# Side-chain changes in an antibody Fv directed at a carrier domain

The target was a carrier domain-containing protein from Verrucomicrobiales, possibly represented here by a single domain. The site comprised helical surfaces, the loop and adjoining residues between two helices, and both ends of the chain.

Target sequence: MNVTQTVLEFFDSRGGLPGSTEQEKLACAYLDAKVIDSMGIIDMISHFEDTFGIRFEADDMQSEEFQTVGGLVQVIEKLRAAA

Starting Fv: VH: QVQLQQSGADLVRPGASVKLSCTASGFIFRRFYMHWVKQRPEQGLEWIGRIDPSDGKTKYAPKFQDKATLTADTSSNTAYLQLSSLTSEDTAVYYCGRALLEPSWGQGTTLTVSS VL: DIVMTQSQKLMSTSVGDRVSITCKASQIISKKLAWYQQKPGQSPKPLIYLASNRNTGVPDRFTGSGSGTDFTLTINNVQSDDLADYFCLQSYSTPYTFGAGTKLELK

The predicted pose of the binder on its target:
């Protein structure tokens, strides 16, 4: 699976991210930029849990990483790489 | 590497119960949902349900609600599928999977229900 | 329950051909559609997730397309190793449901 591509596709399906480059899109704080609202966060979590089979914990969702698109990718990558 | 090792083939009588196992390695078991799938030649693949190993919460397909019980034991990294009141319709191959969409399915367990 | 229909049960092809296997959902499922390959005596192998994304190790000749209700798995330059059963799965809502499958065989 390509985590970065999967995450970017999710946001593209919700109207897209600000920025013209992948790096700019990954830097987006998606709640602050109003790309999705708080109900959209529930949908987002369910989507990635179903797609990757992972279970997010409260500590993940409260982390600073979880607040940007790129940080969200890193949270998912860490969960999938840990063994 | 991610591995799911399922229990061996089983032959059981109608009316009995059976508990199939799926032992995980190569990942943090409590952080992934575990899924179970039934396969019969004429009826194809059917999703039975999933379990969150960390808290035991389950979700079942309605047709399996009264047939299947999913459990997990994080101390042994093992997920279980219990099937009750067995009939010939329960004769199938049963798969476990860490995630349906990733290539991490167990090898399957063949269950035969015969009088 | 969302019904996944694969209208072609059996498709005959030749090595080098292009084959398209279809799957139709009984309601809109967005892009929450996956494709699996299964060979005799083996577990199903996930090929495509979210309609169009290849899993690691899946050759580029496998492509998935579609959104909503109509989905297609296309195999370009069919190889003998591609002869298998192919299933679709929706993961839009529980219970998750599979198509009945399409068997790909040589002419």
């Amino acid at each position: 699976m390509n985590v970065t591509q999967t995450v970017l596709e999710f946001f593209d399906s919700r109207g897209g991210l600000p920025g013209s480059t992948e790096q700019e899109k990954l830097a987006c704080a998606y709640l602050d930029a109003k790309v999705i609202d708080s109900m959209g966060i529930i949908d987002m979590i369910s989507h990635f849990e179903d797609t990757f089979g992972i279970r997010f914990e409260a500590d993940d969702m409260q982390s600073e990483e979880f607040q940007t698109v790129g940080g969200l990718v890193q949270v998912i990558e860490k969960l999938r790489a840990a063994a | 590497q991610v591995q799911l090792q399922q229990s061996g083939a089983d032959l059981v009588r109608p009316g009995a119960s059976v508990k199939l196992s799926c032992t995980a390695s190569g990942f943090i078991f409590r952080r992934f949902y575990m899924h179970w799938v039934k396969q019969r030649p004429e009826q194809g693949l059917e999703w039975i349900g999933r379990i969150d190993p960390s808290d035991g919460k389950t979700k079942y397909a309605p047709k399996f609600q009264d047939k299947a019980t999913l459990t997990a034991d994080t101390s042994s990294n093992t997920a279980y599928l219990q099937l009750s009141s067995l009939t010939s319709e329960d004769t199938a191959v049963y798969y476990c999977g860490r995630a349906l969409l990733e290539p991490s399915w167990g090898q399957g367990t063949t269950l035969t229900v015969s009088s | 329950d969302i019904v996944m229909t694969q209208s072609q049960k059996l498709m005959s092809t030749s090595v080098g051909d292009r084959v398209s296997i279809t799957c139709k959902a009984s309601q809109i499922i967005s892009k929450k559609l996956a494709w699996y390959q299964q060979k005799p005596g083996q577990s199903p192998k996930p090929l495509i997730y979210l309609a169009s994304n290849r899993n690691t190790g899946v050759p580029d000749r496998f492509t998935g397309s579609g959104s909503g209700t109509d989905f297609t798995l296309t195999i370009n330059n069919v190889q003998s190793d591609d002869l298998a059963d192919y299933f679709c799965l929706q993961s839009y809502s529980t219970p998750y449901t599979f198509g009945a499958g399409t068997k790909l065989e040589l002419k």

All structures and effects on binding were computed, and none was measured. Numbering runs sequentially along each chain, and residues of the Fv are marked VH or VL. Each trial was compared with the reference, the best design up to that point.

## Trial 1: VL L50E

The VL L50E variant showed much poorer predicted binding. Leu50, in CDR-L2, had rested against target His47 and Thr51, whereas the glutamate variant could not be placed reliably. A charge probably suited this close-packed position poorly.

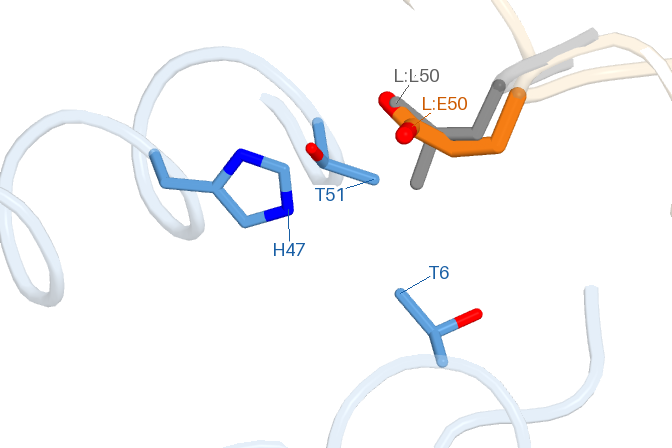
VL L50E beside target Thr6, His47 and Thr51, with the old side chain gray, the new one orange and the target's residues blue. The close-ups each come from a single predicted structure, whose polar contacts are dashed; some don't hold up in repeat predictions, and the text doesn't count them.

## Trial 2: VH R50K

Turning to VH R50K, the change made little difference to predicted binding and was not kept. Arg50, in CDR-H2, had formed a salt bridge with target Asp50, which the shorter lysine only grazed. The bridge therefore seemed dispensable.

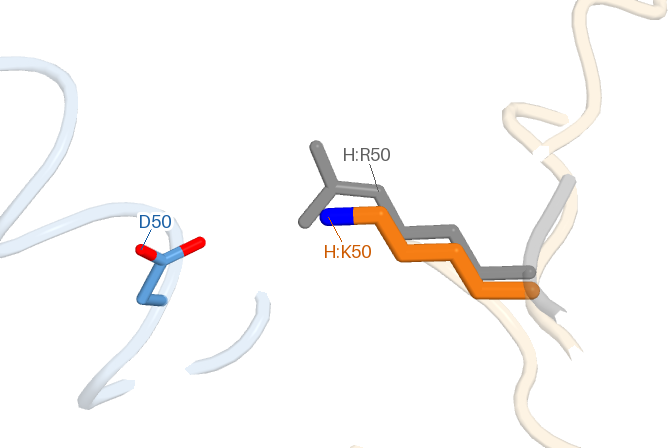
VH R50K beside target Asp50.

## Trial 3: VH A99I

The predicted effect of VH A99I was much weaker binding. Ala99, in CDR-H3, had made slight contact with target Phe52 and Gly53; with isoleucine, no dependable complex emerged. A branched, nonpolar side chain may have fitted badly against this stretch of the target.

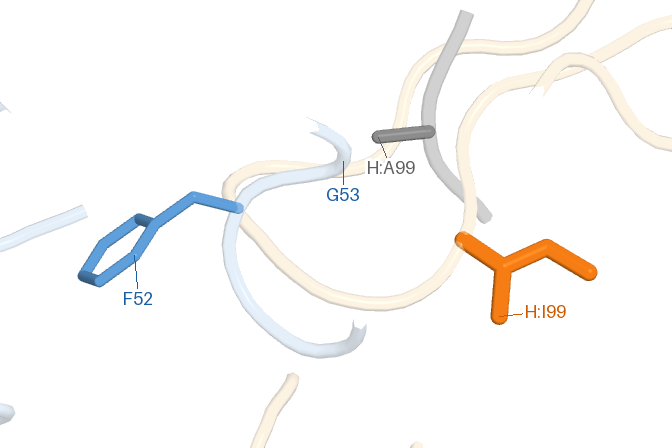
VH A99I, laid onto the reference pose, near target Phe52 and Gly53.

## Trial 4: VL L50I

With VL L50I, predicted binding went down. Isoleucine retained leucine's contact with target His47 but lost that with Thr51. Since the two side chains are isomers, shape appeared to matter beyond hydrophobicity alone.

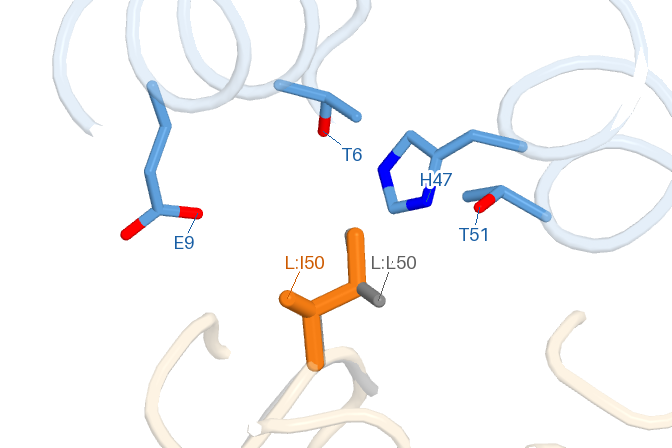
VL L50I among target Thr6, Glu9, His47 and Thr51.

## Trial 5: VL Y49R

The VL Y49R variant showed far poorer modelled binding. Framework residue Tyr49 had lain against target Met1 and Thr6, hydrogen bonding to Thr6 and the Asn2 backbone. Arginine left the binding mode uncertain, perhaps because a flexible, charged chain could not replace a rigid ring and its hydroxyl.

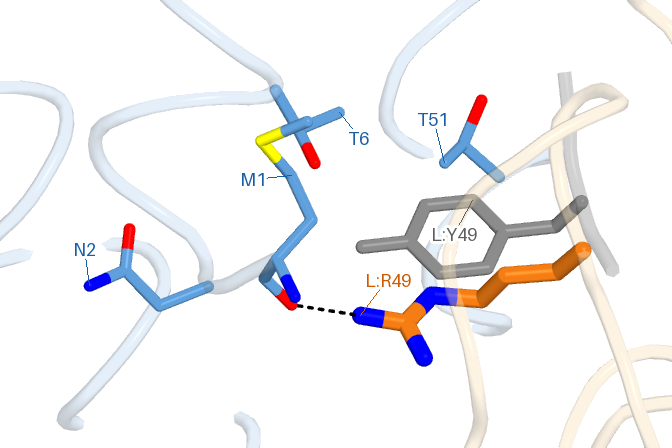
VL Y49R with target Met1, Asn2, Thr6 and Thr51.

## Trial 6: VL L50A

As for VL L50A, it hurt predicted binding, and the position of the Fv became doubtful. A methyl group was presumably too short to span target His47 and Thr51 as leucine had. Leucine thus outperformed charged, differently branched and smaller replacements.

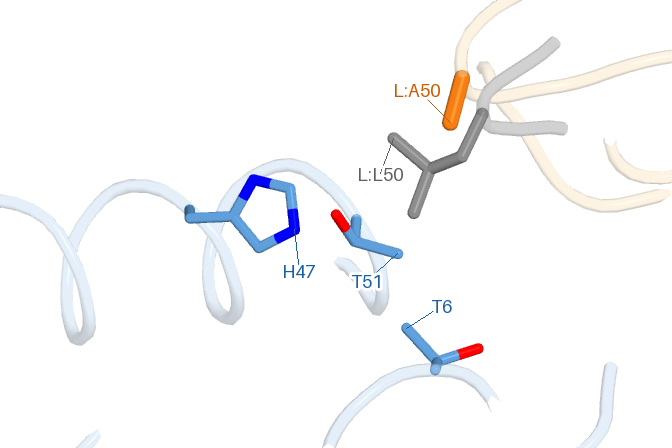
VL L50A near target Thr6, His47 and Thr51.

## Trial 7: VH D52E

The expected effect of VH D52E was a large weakening of binding. Asp52, in CDR-H2, had nestled against target Arg55 in a salt bridge. Glutamate preserved the charge yet gave no trustworthy structure of the complex, suggesting that its extra methylene misplaced the carboxylate.

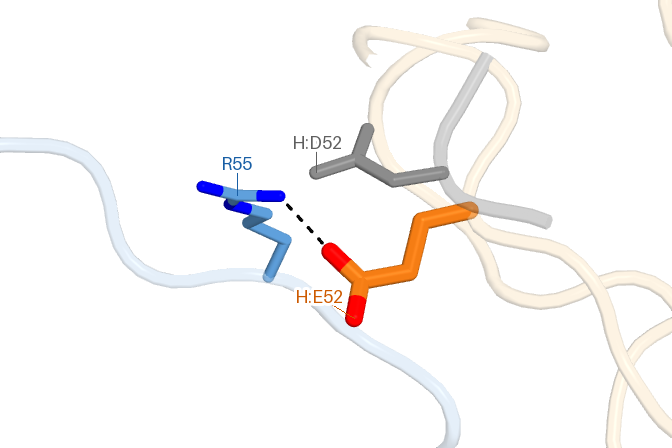
VH D52E beside target Arg55.

## Trial 8: VH A99Y

With VH A99Y, computed binding fell sharply. Alanine's light contact with target Phe52 and Gly53 gave way to an unresolved arrangement. Like isoleucine, the bulky ring probably found too little room.

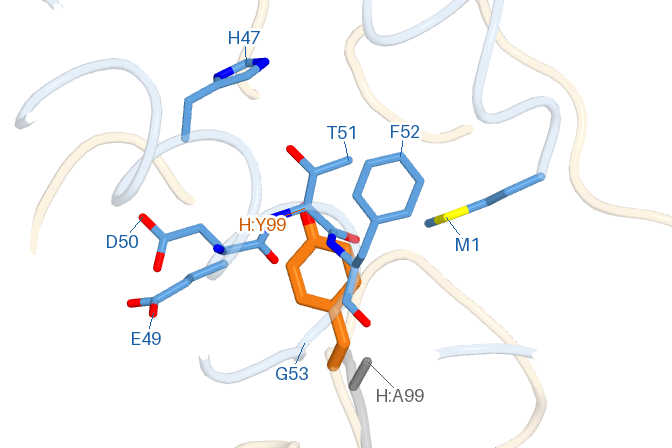
VH A99Y, laid onto the reference pose, with nearby target residues including Thr51, Phe52 and Gly53.

## Trial 9: VL Y49L

The VL Y49L variant showed much poorer predicted binding and could not be positioned with confidence. Leucine offered a nonpolar surface but could not reproduce tyrosine's hydrogen bonds to target Asn2 and Thr6. Together with the arginine result, this suggested a need for the ring, the hydroxyl or both.

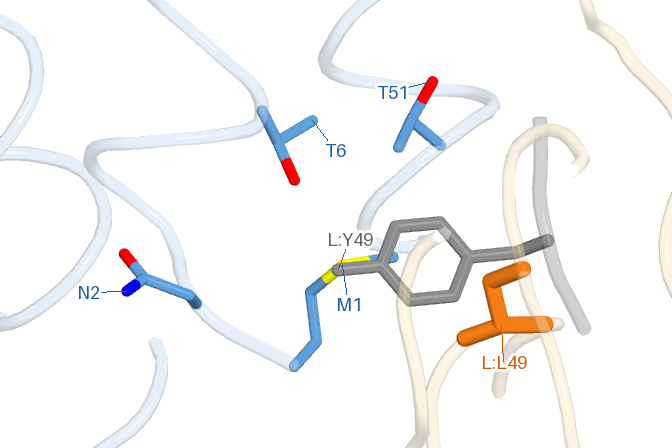
VL Y49L with target Met1, Asn2, Thr6 and Thr51.

## Trial 10: VH I28L

Considering next VH I28L, the change helped predicted binding and entered the reference. Ile28, in CDR-H1, had touched target Ala82, while leucine reached Ala83 as well. Branching farther from the backbone apparently let it cover more of the target's nonpolar C-terminus.

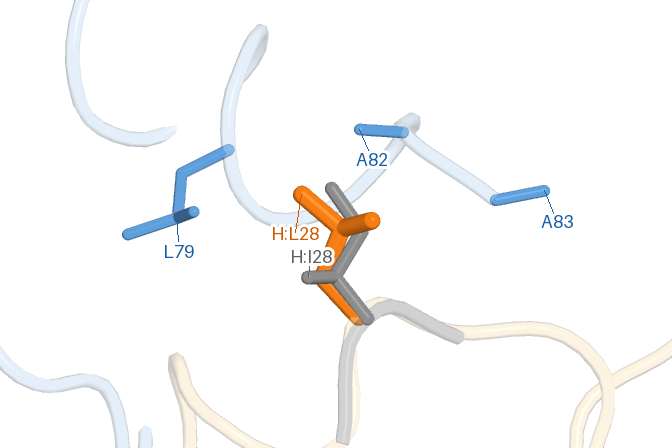
VH I28L near target Leu79, Ala82 and Ala83.

## Trial 11: VH R50P

The computed effect of VH R50P was far weaker binding, with no reliable placement of the Fv. Proline could not form arginine's salt bridge to target Asp50, but lysine had lost that bridge without evident cost. Distortion of the VH backbone was therefore the more plausible cause.

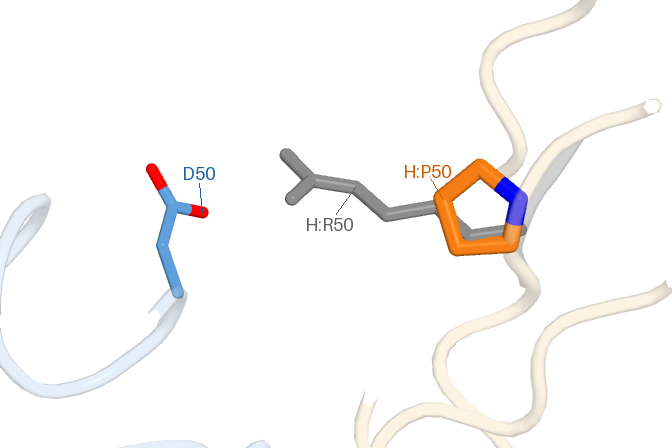
VH R50P, laid onto the reference pose, near target Asp50.

## Trial 12: VH Y33V

With VH Y33V, predicted binding dropped steeply and the modelled complex became unreliable. Tyr33, in CDR-H1, had contacted target Glu49, Ile54 and Arg55 and shared a backbone hydrogen bond with Gly53. Valine could in principle keep that bond, so the lost aromatic surface probably mattered more.

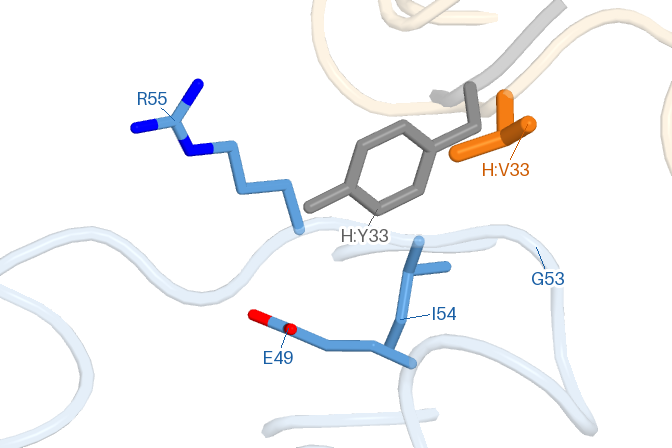
VH Y33V among target Glu49, Gly53, Ile54 and Arg55.

## Trial 13: VH R31D

The VH R31D variant showed far poorer computed binding. Arg31, in CDR-H1, had formed salt bridges with target Glu57 and Asp60, hydrogen bonded to the Arg55 backbone and leaned on Leu79. Aspartate yielded no credible binding geometry, plausibly because it shortened the side chain and set a negative charge opposite an acidic patch.

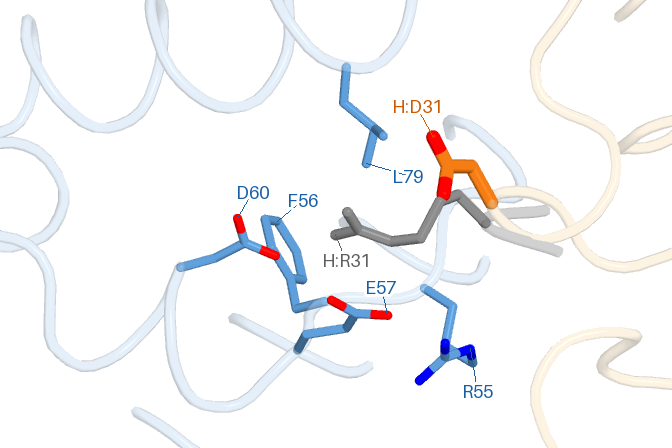
VH R31D, laid onto the reference pose, with target Arg55, Phe56, Glu57, Asp60 and Leu79.

## Trial 14: VH A99N

Returning to CDR-H3, VH A99N improved predicted binding and was carried forward with VH I28L. Where alanine had merely brushed target Phe52 and Gly53, asparagine fitted against both and hydrogen bonded to the backbone of Thr51 and Phe52. VH Phe32 also gained contact with target Gly53. A compact amide could apparently satisfy backbone groups in a space unsuited to isoleucine or tyrosine.

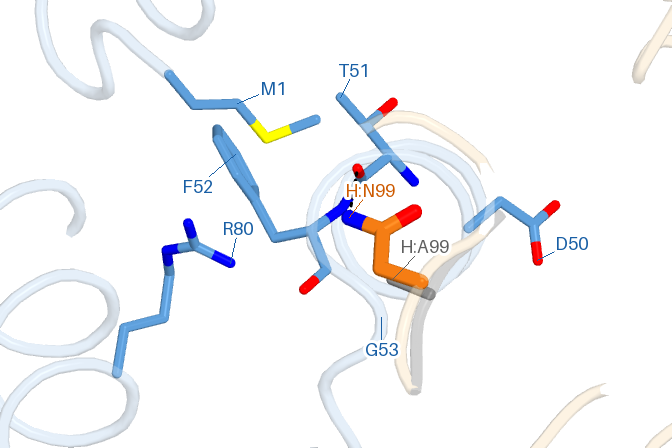
VH A99N with nearby target residues including Thr51, Phe52 and Gly53.

## Trial 15: VL Y96W

The expected effect of VL Y96W was stronger binding, and the change was retained. Tyr96, in CDR-L3, had hydrogen bonded to target Asp50 in the starting design but scarcely reached it in the current reference. Tryptophan lay against Asp50, its larger ring presumably filling the gap.

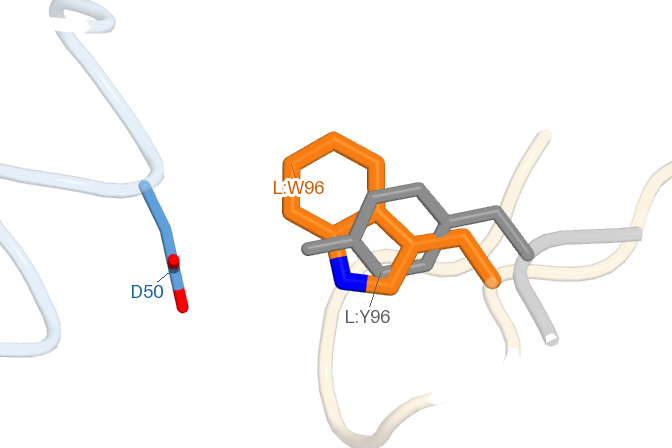
VL Y96W beside target Asp50.

## The final design and the target's preferences

The best design, VH I28L + VH A99N + VL Y96W, had a confidently modelled interface and far better predicted binding than the starting Fv.

Final Fv: VH: QVQLQQSGADLVRPGASVKLSCTASGFLFRRFYMHWVKQRPEQGLEWIGRIDPSDGKTKYAPKFQDKATLTADTSSNTAYLQLSSLTSEDTAVYYCGRNLLEPSWGQGTTLTVSS VL: DIVMTQSQKLMSTSVGDRVSITCKASQIISKKLAWYQQKPGQSPKPLIYLASNRNTGVPDRFTGSGSGTDFTLTINNVQSDDLADYFCLQSYSTPWTFGAGTKLELK

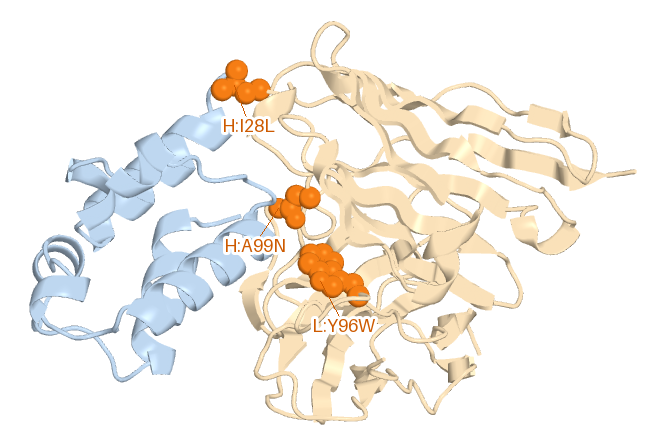
The final complex, with the target pale blue, the Fv pale orange and the side chains that differ from the start as orange spheres.

Along the target's central stretch, the predictions favored asparagine at VH 99 for the Thr51 and Phe52 backbone, tyrosine at VH 33 across Glu49, Ile54 and Arg55, and tryptophan at VL 96 against Asp50. For the charged residues, they favored a short acid at VH 52 facing Arg55 and arginine at VH 31 facing Glu57 and Asp60. VH 50 accepted either arginine or lysine. Elsewhere, they preferred tyrosine at VL 49 for the target's N-terminus, leucine at VL 50 over His47 and Thr51, and leucine at VH 28 over Ala82 and Ala83.

The predictions disfavored bulky or branched hydrophobic residues at VH 99, replacement of the VH 33 or VL 49 tyrosine, an acid at VH 31 or VL 50, and proline at VH 50. Even conservative changes at VH 52 and VL 50 carried a computed cost, suggesting that this surface required the right length and shape as well as the right chemistry.